Side-chain swaps in a minibinder against a bacterial PTS EIIA type-2 domain

The surface that this binder covers on a bacterial PTS EIIA type-2 domain-containing protein is formed by a helix bearing both hydrophobic and basic side chains, together with a neighbouring strand, several loops and part of a second helix. The binder is a helical miniprotein of 71 residues. Nothing here is measured at the bench: all structures and effects on binding are computed.

Target sequence: MTVKLLNFLCNRCIIPDLNTKSKEEALVRLAQRVAEIEPDVNQDSVLSVLKEREQLGSTGIGGGVAIPHGKLPEMSRMLIVIGRSPAGIPFDAIDNCPVHIMFLLLAPSNSAISYLKILAKVSRLLKIQKVQQRIMEAPDARSIQKVIEEIDDQG

Starting binder sequence: SARRRRTQRRVFRQFRPIVARSGTAREWLDAAQANLRRQGFSEDQIEAHITEFFLYDDAFYDKFHPEPLNE

Folding the sequences together gives this model.
Amino acid sequence: MTVKLLNFLCNRCIIPDLNTKSKEEALVRLAQRVAEIEPDVNQDSVLSVLKEREQLGSTGIGGGVAIPHGKLPEMSRMLIVIGRSPAGIPFDAIDNCPVHIMFLLLAPSNSAISYLKILAKVSRLLKIQKVQQRIMEAPDARSIQKVIEEIDDQG
Amino acid sequence: SARRRRTQRRVFRQFRPIVARSGTAREWLDAAQANLRRQGFSEDQIEAHITEFFLYDDAFYDKFHPEPLNE
Repeated sequence: MTVKLLNFLCNRCIIPDLNTKSKEEALVRLAQRVAEIEPDVNQDSVLSVLKEREQLGSTGIGGGVAIPHGKLPEMSRMLIVIGRSPAGIPFDAIDNCPVHIMFLLLAPSNSAISYLKILAKVSRLLKIQKVQQRIMEAPDARSIQKVIEEIDDQG
Repeated sequence: SARRRRTQRRVFRQFRPIVARSGTAREWLDAAQANLRRQGFSEDQIEAHITEFFLYDDAFYDKFHPEPLNE
């Protein structure tokens, strides 16, 4: 069964001009957006989960991409938040280069196979240079959302 | 750290053969978790190693999320 990323992504889930200057600031901003979308979810709990995961090894996978992720008991569904930084953010990525695309994935604590399949799909797609290029060239959040929709339809 | 990366490389070498012999994503997950539990990893460590495998290795996606071979 093909999992569609668009099922977990809304227009408010996309921050097209993340203007943060540090890894922690970026994670704070992403956590803030989650709490804005999901009012029953505590921003500090999101941030804590993301920071704990980063302590085990950066999710900056190289090529300008990071995939922060985690599970929270407060989540009732999976949620994707995309942050784009034209300037780049120091994220301790494996290649020591700035991160320009952050693809946050949060899931309920009881998620298993669907969470892993989504994470694997995102990891594979964001390693594709053309996909990254289309996201960076998009003029706004709606256009980024459309790139994701087109990728979902092709795969 | 260097110790963390050595452990990660060892775990990935163990996970890849499990992909090859598993018929489903569930079978792989159960086997991968059991493998790390036998080695004394905590549940948090197990989750992190599994998700890192997906971040840095394509074997799971290639087998369990590809387009059908006979399309």

At the start, the binder's second helix rests on target I113 and L116. Its third helix runs across the centre of the site, from target R53 and H69 to I61 and S123, and its fourth covers target A120 and R124. Each variant is compared with the parent sequence, meaning the best design up to that point.

Y56L, in the third helix, ranks better than the starting design. The tyrosine lies against I61 and I94 in the target's loops, whereas leucine touches only I61. The aromatic ring and its reach to I94 thus seem dispensable, although the contacts do not show why leucine is preferred. Y56L is carried forward.

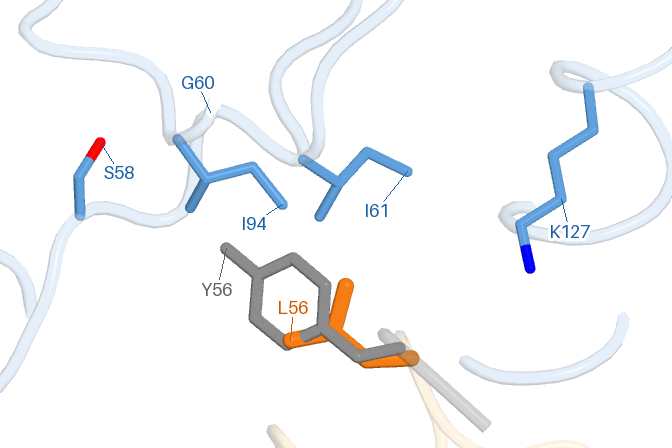
Y56L beside target I61 and I94, with the old side chain in gray, the new one in orange and target residues in blue. Only one of the repeated predictions is pictured each time, with dashes for its possible hydrogen bonds; the text follows the consensus of the predictions, so the two can differ.

I50S, in the same helix, brings a large predicted loss. Isoleucine sits against target L116, and the small, polar serine makes no lasting contact with the target. Removing hydrophobic cover from L116 is the likely cost, and the parent sequence keeps I50.

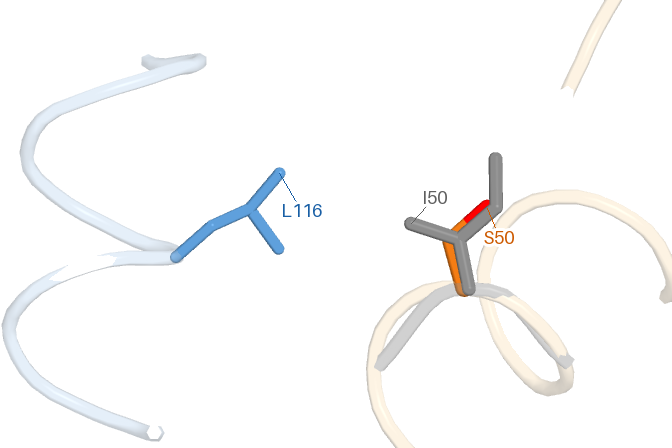
I50S, shown with target L116.

With L29W in the second helix, the design scores below the parent sequence. Tryptophan retains leucine's contacts with target I113 and L116 and adds A112, but binder A25 loses touch with I113. The bulky ring may hold this helix away from the surface, so an added contact need not mean a closer fit. L29 stays.

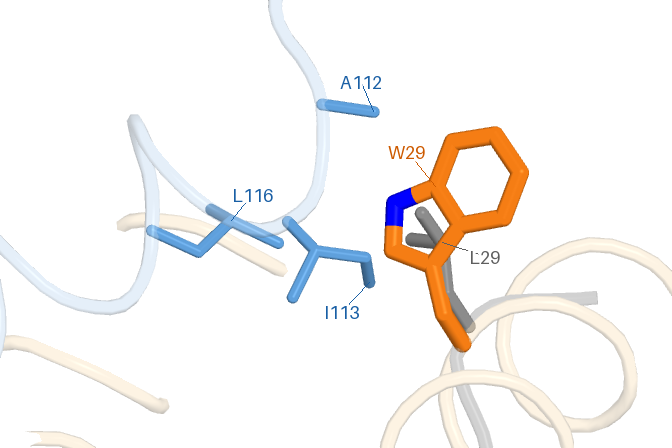
L29W with target A112, I113 and L116.

A25S+T51I is a far poorer predicted binder. In the second helix, serine gives up alanine's contact with target I113. In the third, isoleucine still meets target H69 and L119 and also reaches L116, but it lacks the hydroxyl through which threonine hydrogen-bonds to H69. Either loss could matter, and the pair does not separate them. Neither swap is kept.

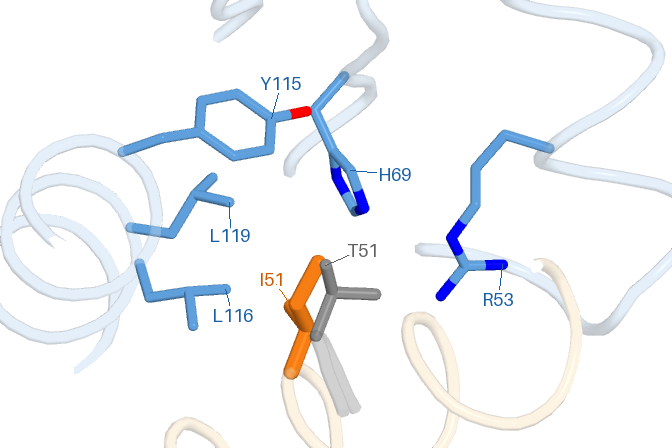
T51I among target R53, H69, L116 and L119.

E67A, in the binder's C-terminal loop, leaves the ranking about where it is. The glutamate has no steady partner on the target, and alanine only grazes K117, so little is removed or added. The parent sequence retains E67.

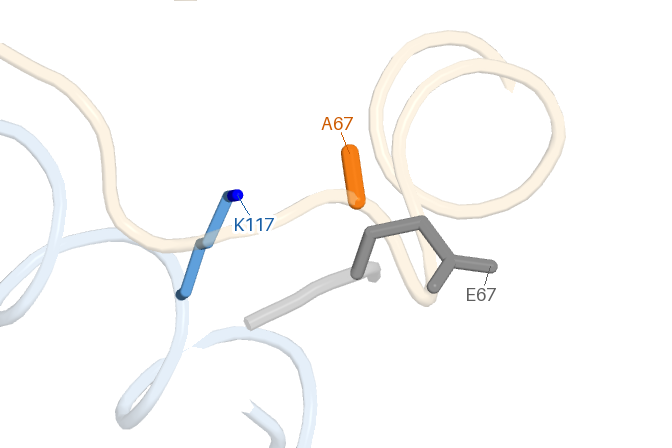
E67A near target K117.

E52D+E71D gives a predicted gain. Aspartate 52, in the third helix, preserves the salt bridge to target R53, while position 71 at the chain's end has no stable target contact with either residue. A shorter acid might hold the bridge with less flexibility, but the contacts do not explain the gain, and neither swap can be credited alone. Both enter the parent sequence.

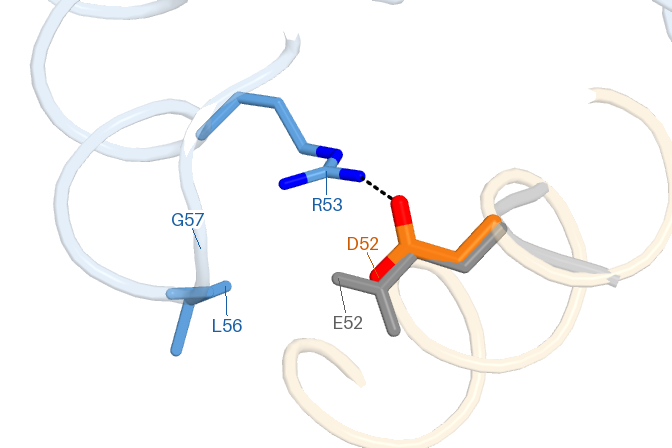
E52D with target R53, L56 and G57.

L55D+Y61W ranks far worse. Binder L55, in the third helix, fits among target I61, I67 and L119; aspartate keeps only I61 of these and hydrogen-bonds to S123. In the fourth helix, tryptophan adds target A120 to the tyrosine's contact with R124. The binder also shifts, losing the contacts of A25 and L29 with target I113 and the bond from T51 to target H69. A charge in a hydrophobic recess is a plausible cause, though the tryptophan may contribute. Both swaps are dropped.

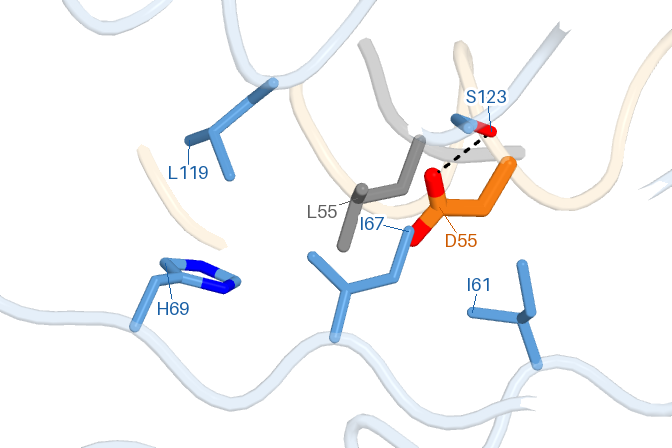
L55D among target I61, I67, L119 and S123.

L55N+P68Y scores far below the parent sequence. Asparagine touches target I61 and S123 but lets go of I67 and L119. In the binder's terminal loop, a proline that only brushes target G155 becomes a tyrosine that lies on L116 and K117 and hydrogen-bonds to K117. Meanwhile binder A25 and L29 leave target I113. The new loop contacts evidently do not make up for what is lost, and the pair is set aside without showing each swap's share.

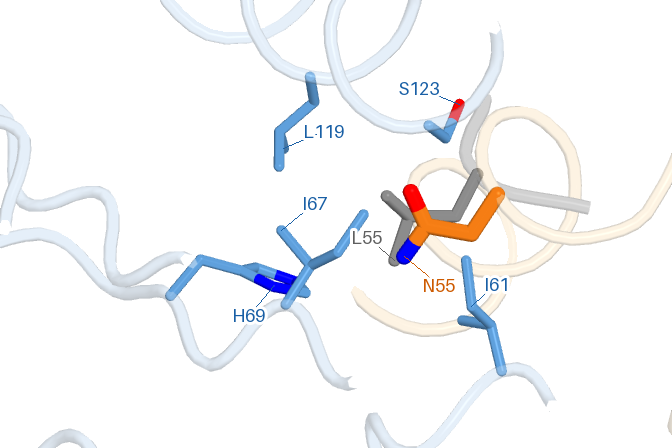
L55N with target I61, I67, L119 and S123.

L69Q, also in the terminal loop, makes no appreciable predicted difference. Neither leucine nor glutamine holds a contact with the target here, which fits the indifference to polarity. L69 remains.

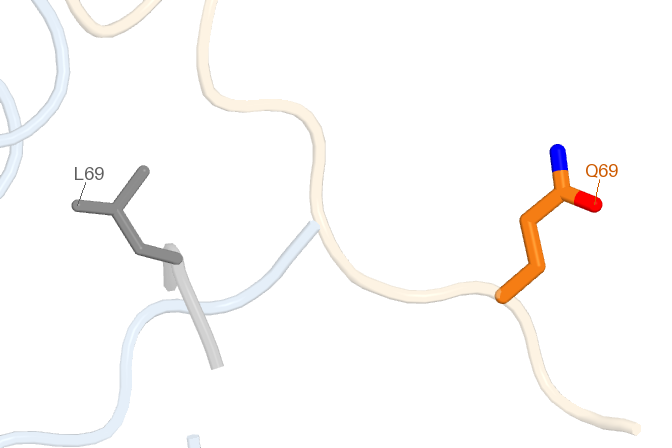
L69Q, with the old binder laid onto the new pose and no target residue near enough to draw.

L69M ranks about level with the parent sequence. Methionine reaches target V3 and S114, where leucine has no settled contact. Such peripheral packing from a probably mobile loop appears to be worth little, and the swap is not retained.

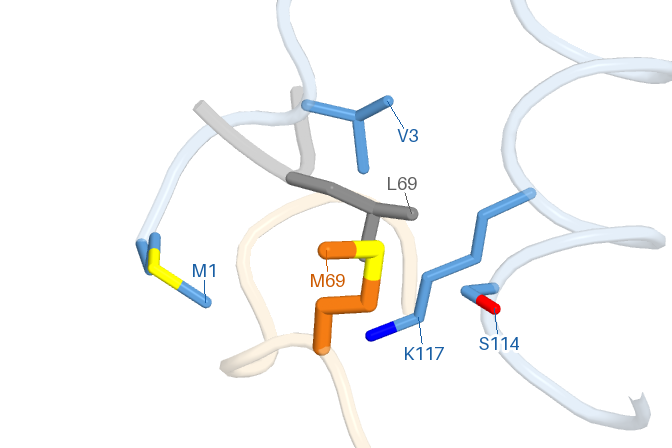
L69M near target V3 and S114, with the old binder superposed on the new pose.

For E67N, the prediction is essentially unchanged. Glutamate now skims target T2, and asparagine has no steady contact. Together with E67A, this suggests that the binder does not depend on a charge at this position. The parent sequence stands.

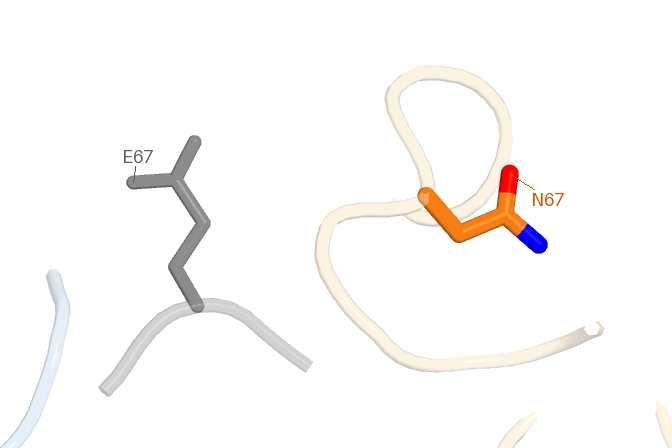
E67N, with the old binder overlaid on the new pose and no target residue within drawing range.

T51I+F54R, both in the third helix, produces a large predicted loss. Isoleucine again adds target L116 but forfeits threonine's hydrogen bonds, here to target R53 and H69. Arginine keeps phenylalanine's contact with target L116, loses A120 and brings a positive charge toward an already basic helix. Binder A25 and L29 also come off target I113, and L55 off I67. Since both variants containing T51I fare badly, the hydroxyl may be important, but that swap is never tested alone. The pair is rejected.

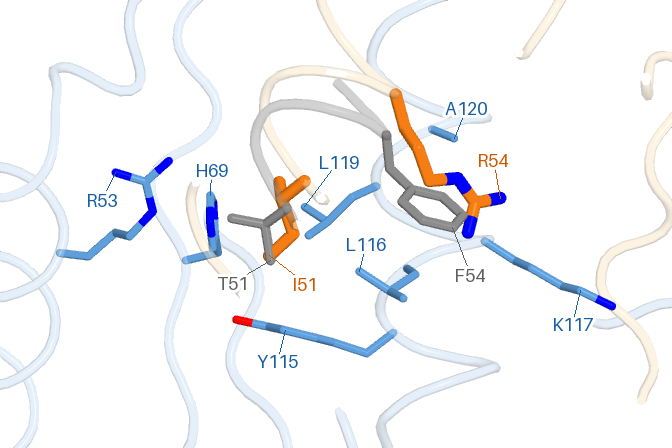
T51I+F54R with target R53, H69, L116, L119 and A120.

L55N by itself is a far poorer predicted binder than the parent sequence. The contacts with target I67 and L119 disappear again, although the backbone bonds to S123 and K127, and binder R4 and Y61 gain contacts elsewhere. Asparagine is close to leucine in size, so the recess seems to need a nonpolar side chain. This swap could suffice to account for the result of L55N+P68Y. L55 is kept.

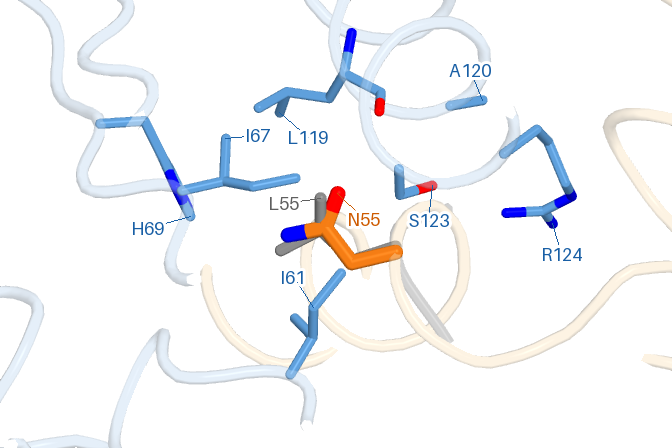
L55N surrounded by target I61, I67, H69, L119 and S123.

F54V scores above the parent sequence. Valine maintains the contacts with target L116 and A120 and adds L119. Around it, binder F60 gains target L116 and K117, and binder R26 gains I113. A compact hydrophobic residue may let the neighbouring helices settle closer to the target, which neither the large ring nor the long, charged arginine would be expected to allow. F54V is carried forward.

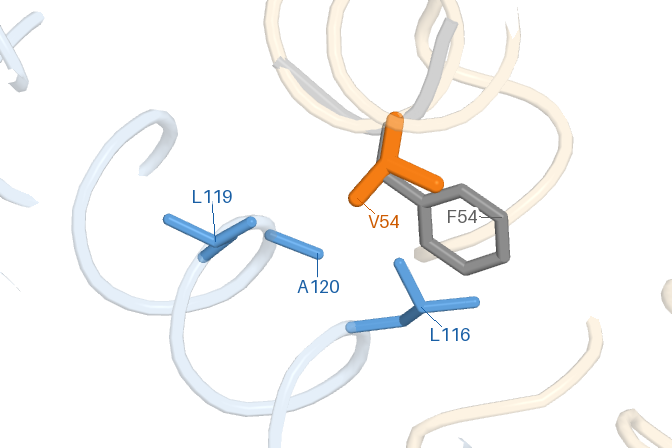
F54V against target L116, L119 and A120.

F60N, in the fourth helix, ranks worse. The phenylalanine spans target L116, K117 and A120, and asparagine holds none of them. Binder Y61 also loses target A120 and K121, and a new contact from binder F64 to L116 does not appear to compensate. The ring probably helps seat the whole helix, and F60 stays.

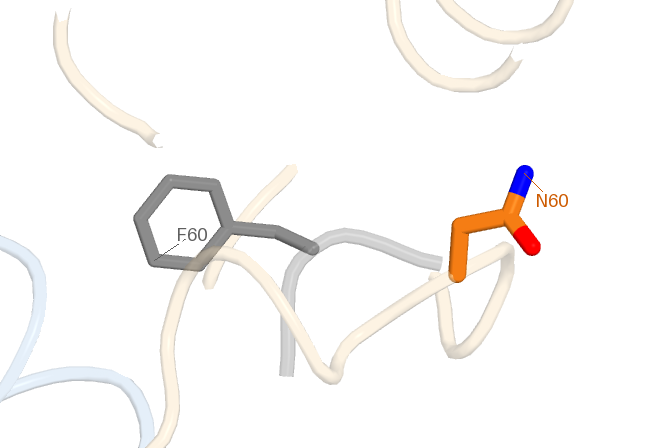
F60N, with the old binder laid onto the new pose and no target residue close enough to show.

A48S, in the third helix, scores on a par with the parent sequence. Serine lies against target R53 and L56 just as alanine does, so either small residue seems to fit. The salt bridge from binder E47 to target K71 is lost without evident cost. The swap is not adopted.

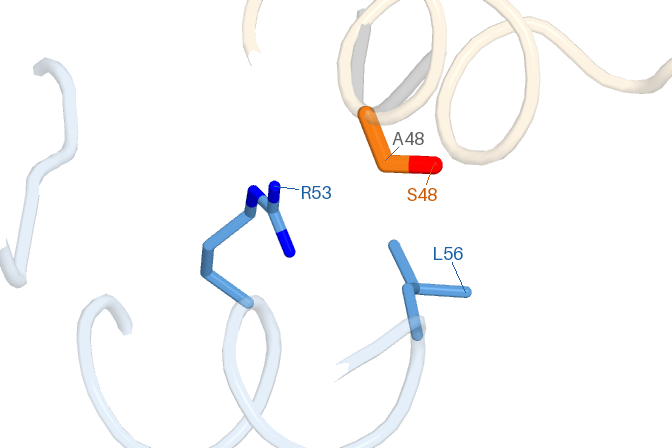
A48S beside target R53 and L56.

L69F yields neither a predicted gain nor a loss. Leucine now touches target V3, and phenylalanine extends this to F8, M78, S114 and I118, while binder D58 gains a salt bridge to target K127. The contacts do not explain why this brings no benefit, but the outcome matches those of glutamine and methionine here. L69 is left in place.

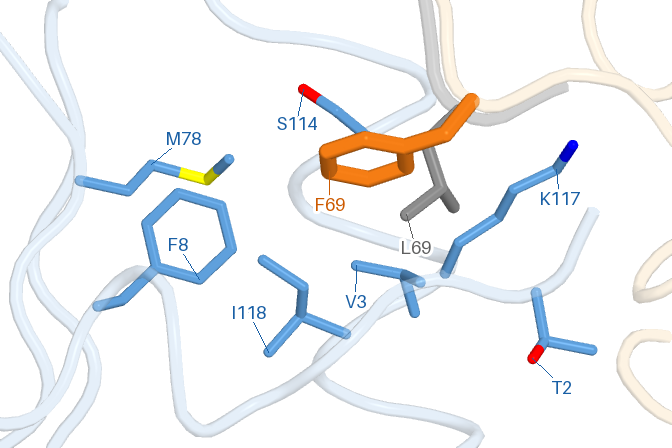
L69F among target V3, F8, M78, S114 and I118.

R26M, in the second helix, ranks about the same as the parent sequence. Methionine rests on target I113 as arginine does, suggesting that the contact relies on the nonpolar stretch of the side chain and needs no charge. The bridge from binder D58 to target K127 appears again, with no evident benefit. R26 is retained.

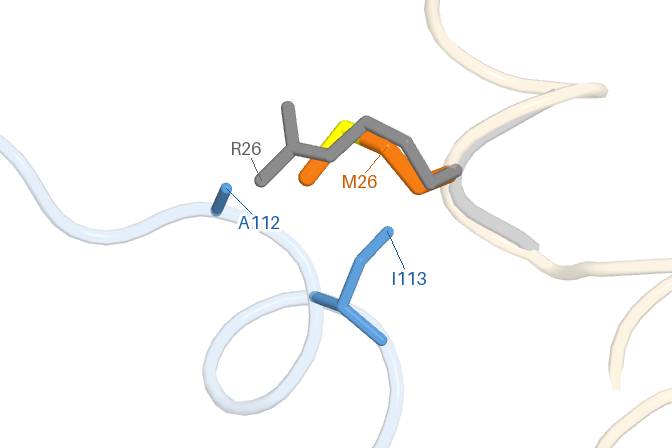
R26M next to target A112 and I113.

The best design overall carries E52D+F54V+Y56L+E71D. It ranks far better than the start, and its interface is predicted with confidence. In this model, binder D71 lies along target S111 to S114 and forms hydrogen bonds there, although these contacts are absent when the swap first enters and their contribution is uncertain.

Final binder sequence: SARRRRTQRRVFRQFRPIVARSGTAREWLDAAQANLRRQGFSEDQIEAHITDFVLLDDAFYDKFHPEPLND

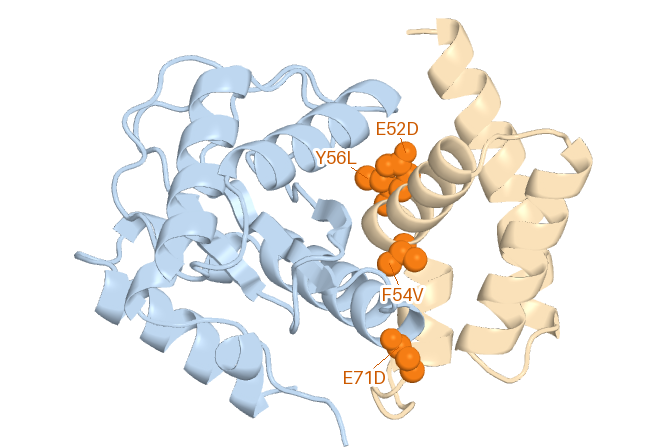
The final complex, with the target in pale blue, the binder in pale orange and side chains that differ from the start as orange spheres.

Against this target, the predictions favor a closely fitted hydrophobic face over I113, L116, L119 and A120, extending to I61 and I67. On the binder, I50 and L55 have the strongest support, since a polar swap at either alone causes a large predicted loss, and F60 also contributes. Position 54 does best with a compact nonpolar residue, and leucine is preferred to tryptophan at 29 and to tyrosine at 56. Beside this core, the favored designs keep an acid at 52 for target R53 and a threonine at 51 for target H69, though the evidence for both comes from paired swaps. Binder positions 26, 48, 67 and 69 tolerate the swaps tried, and extra contacts from position 69 earn nothing. The changes to avoid are polar or charged side chains in the hydrophobic core and added bulk where the second helix meets the target.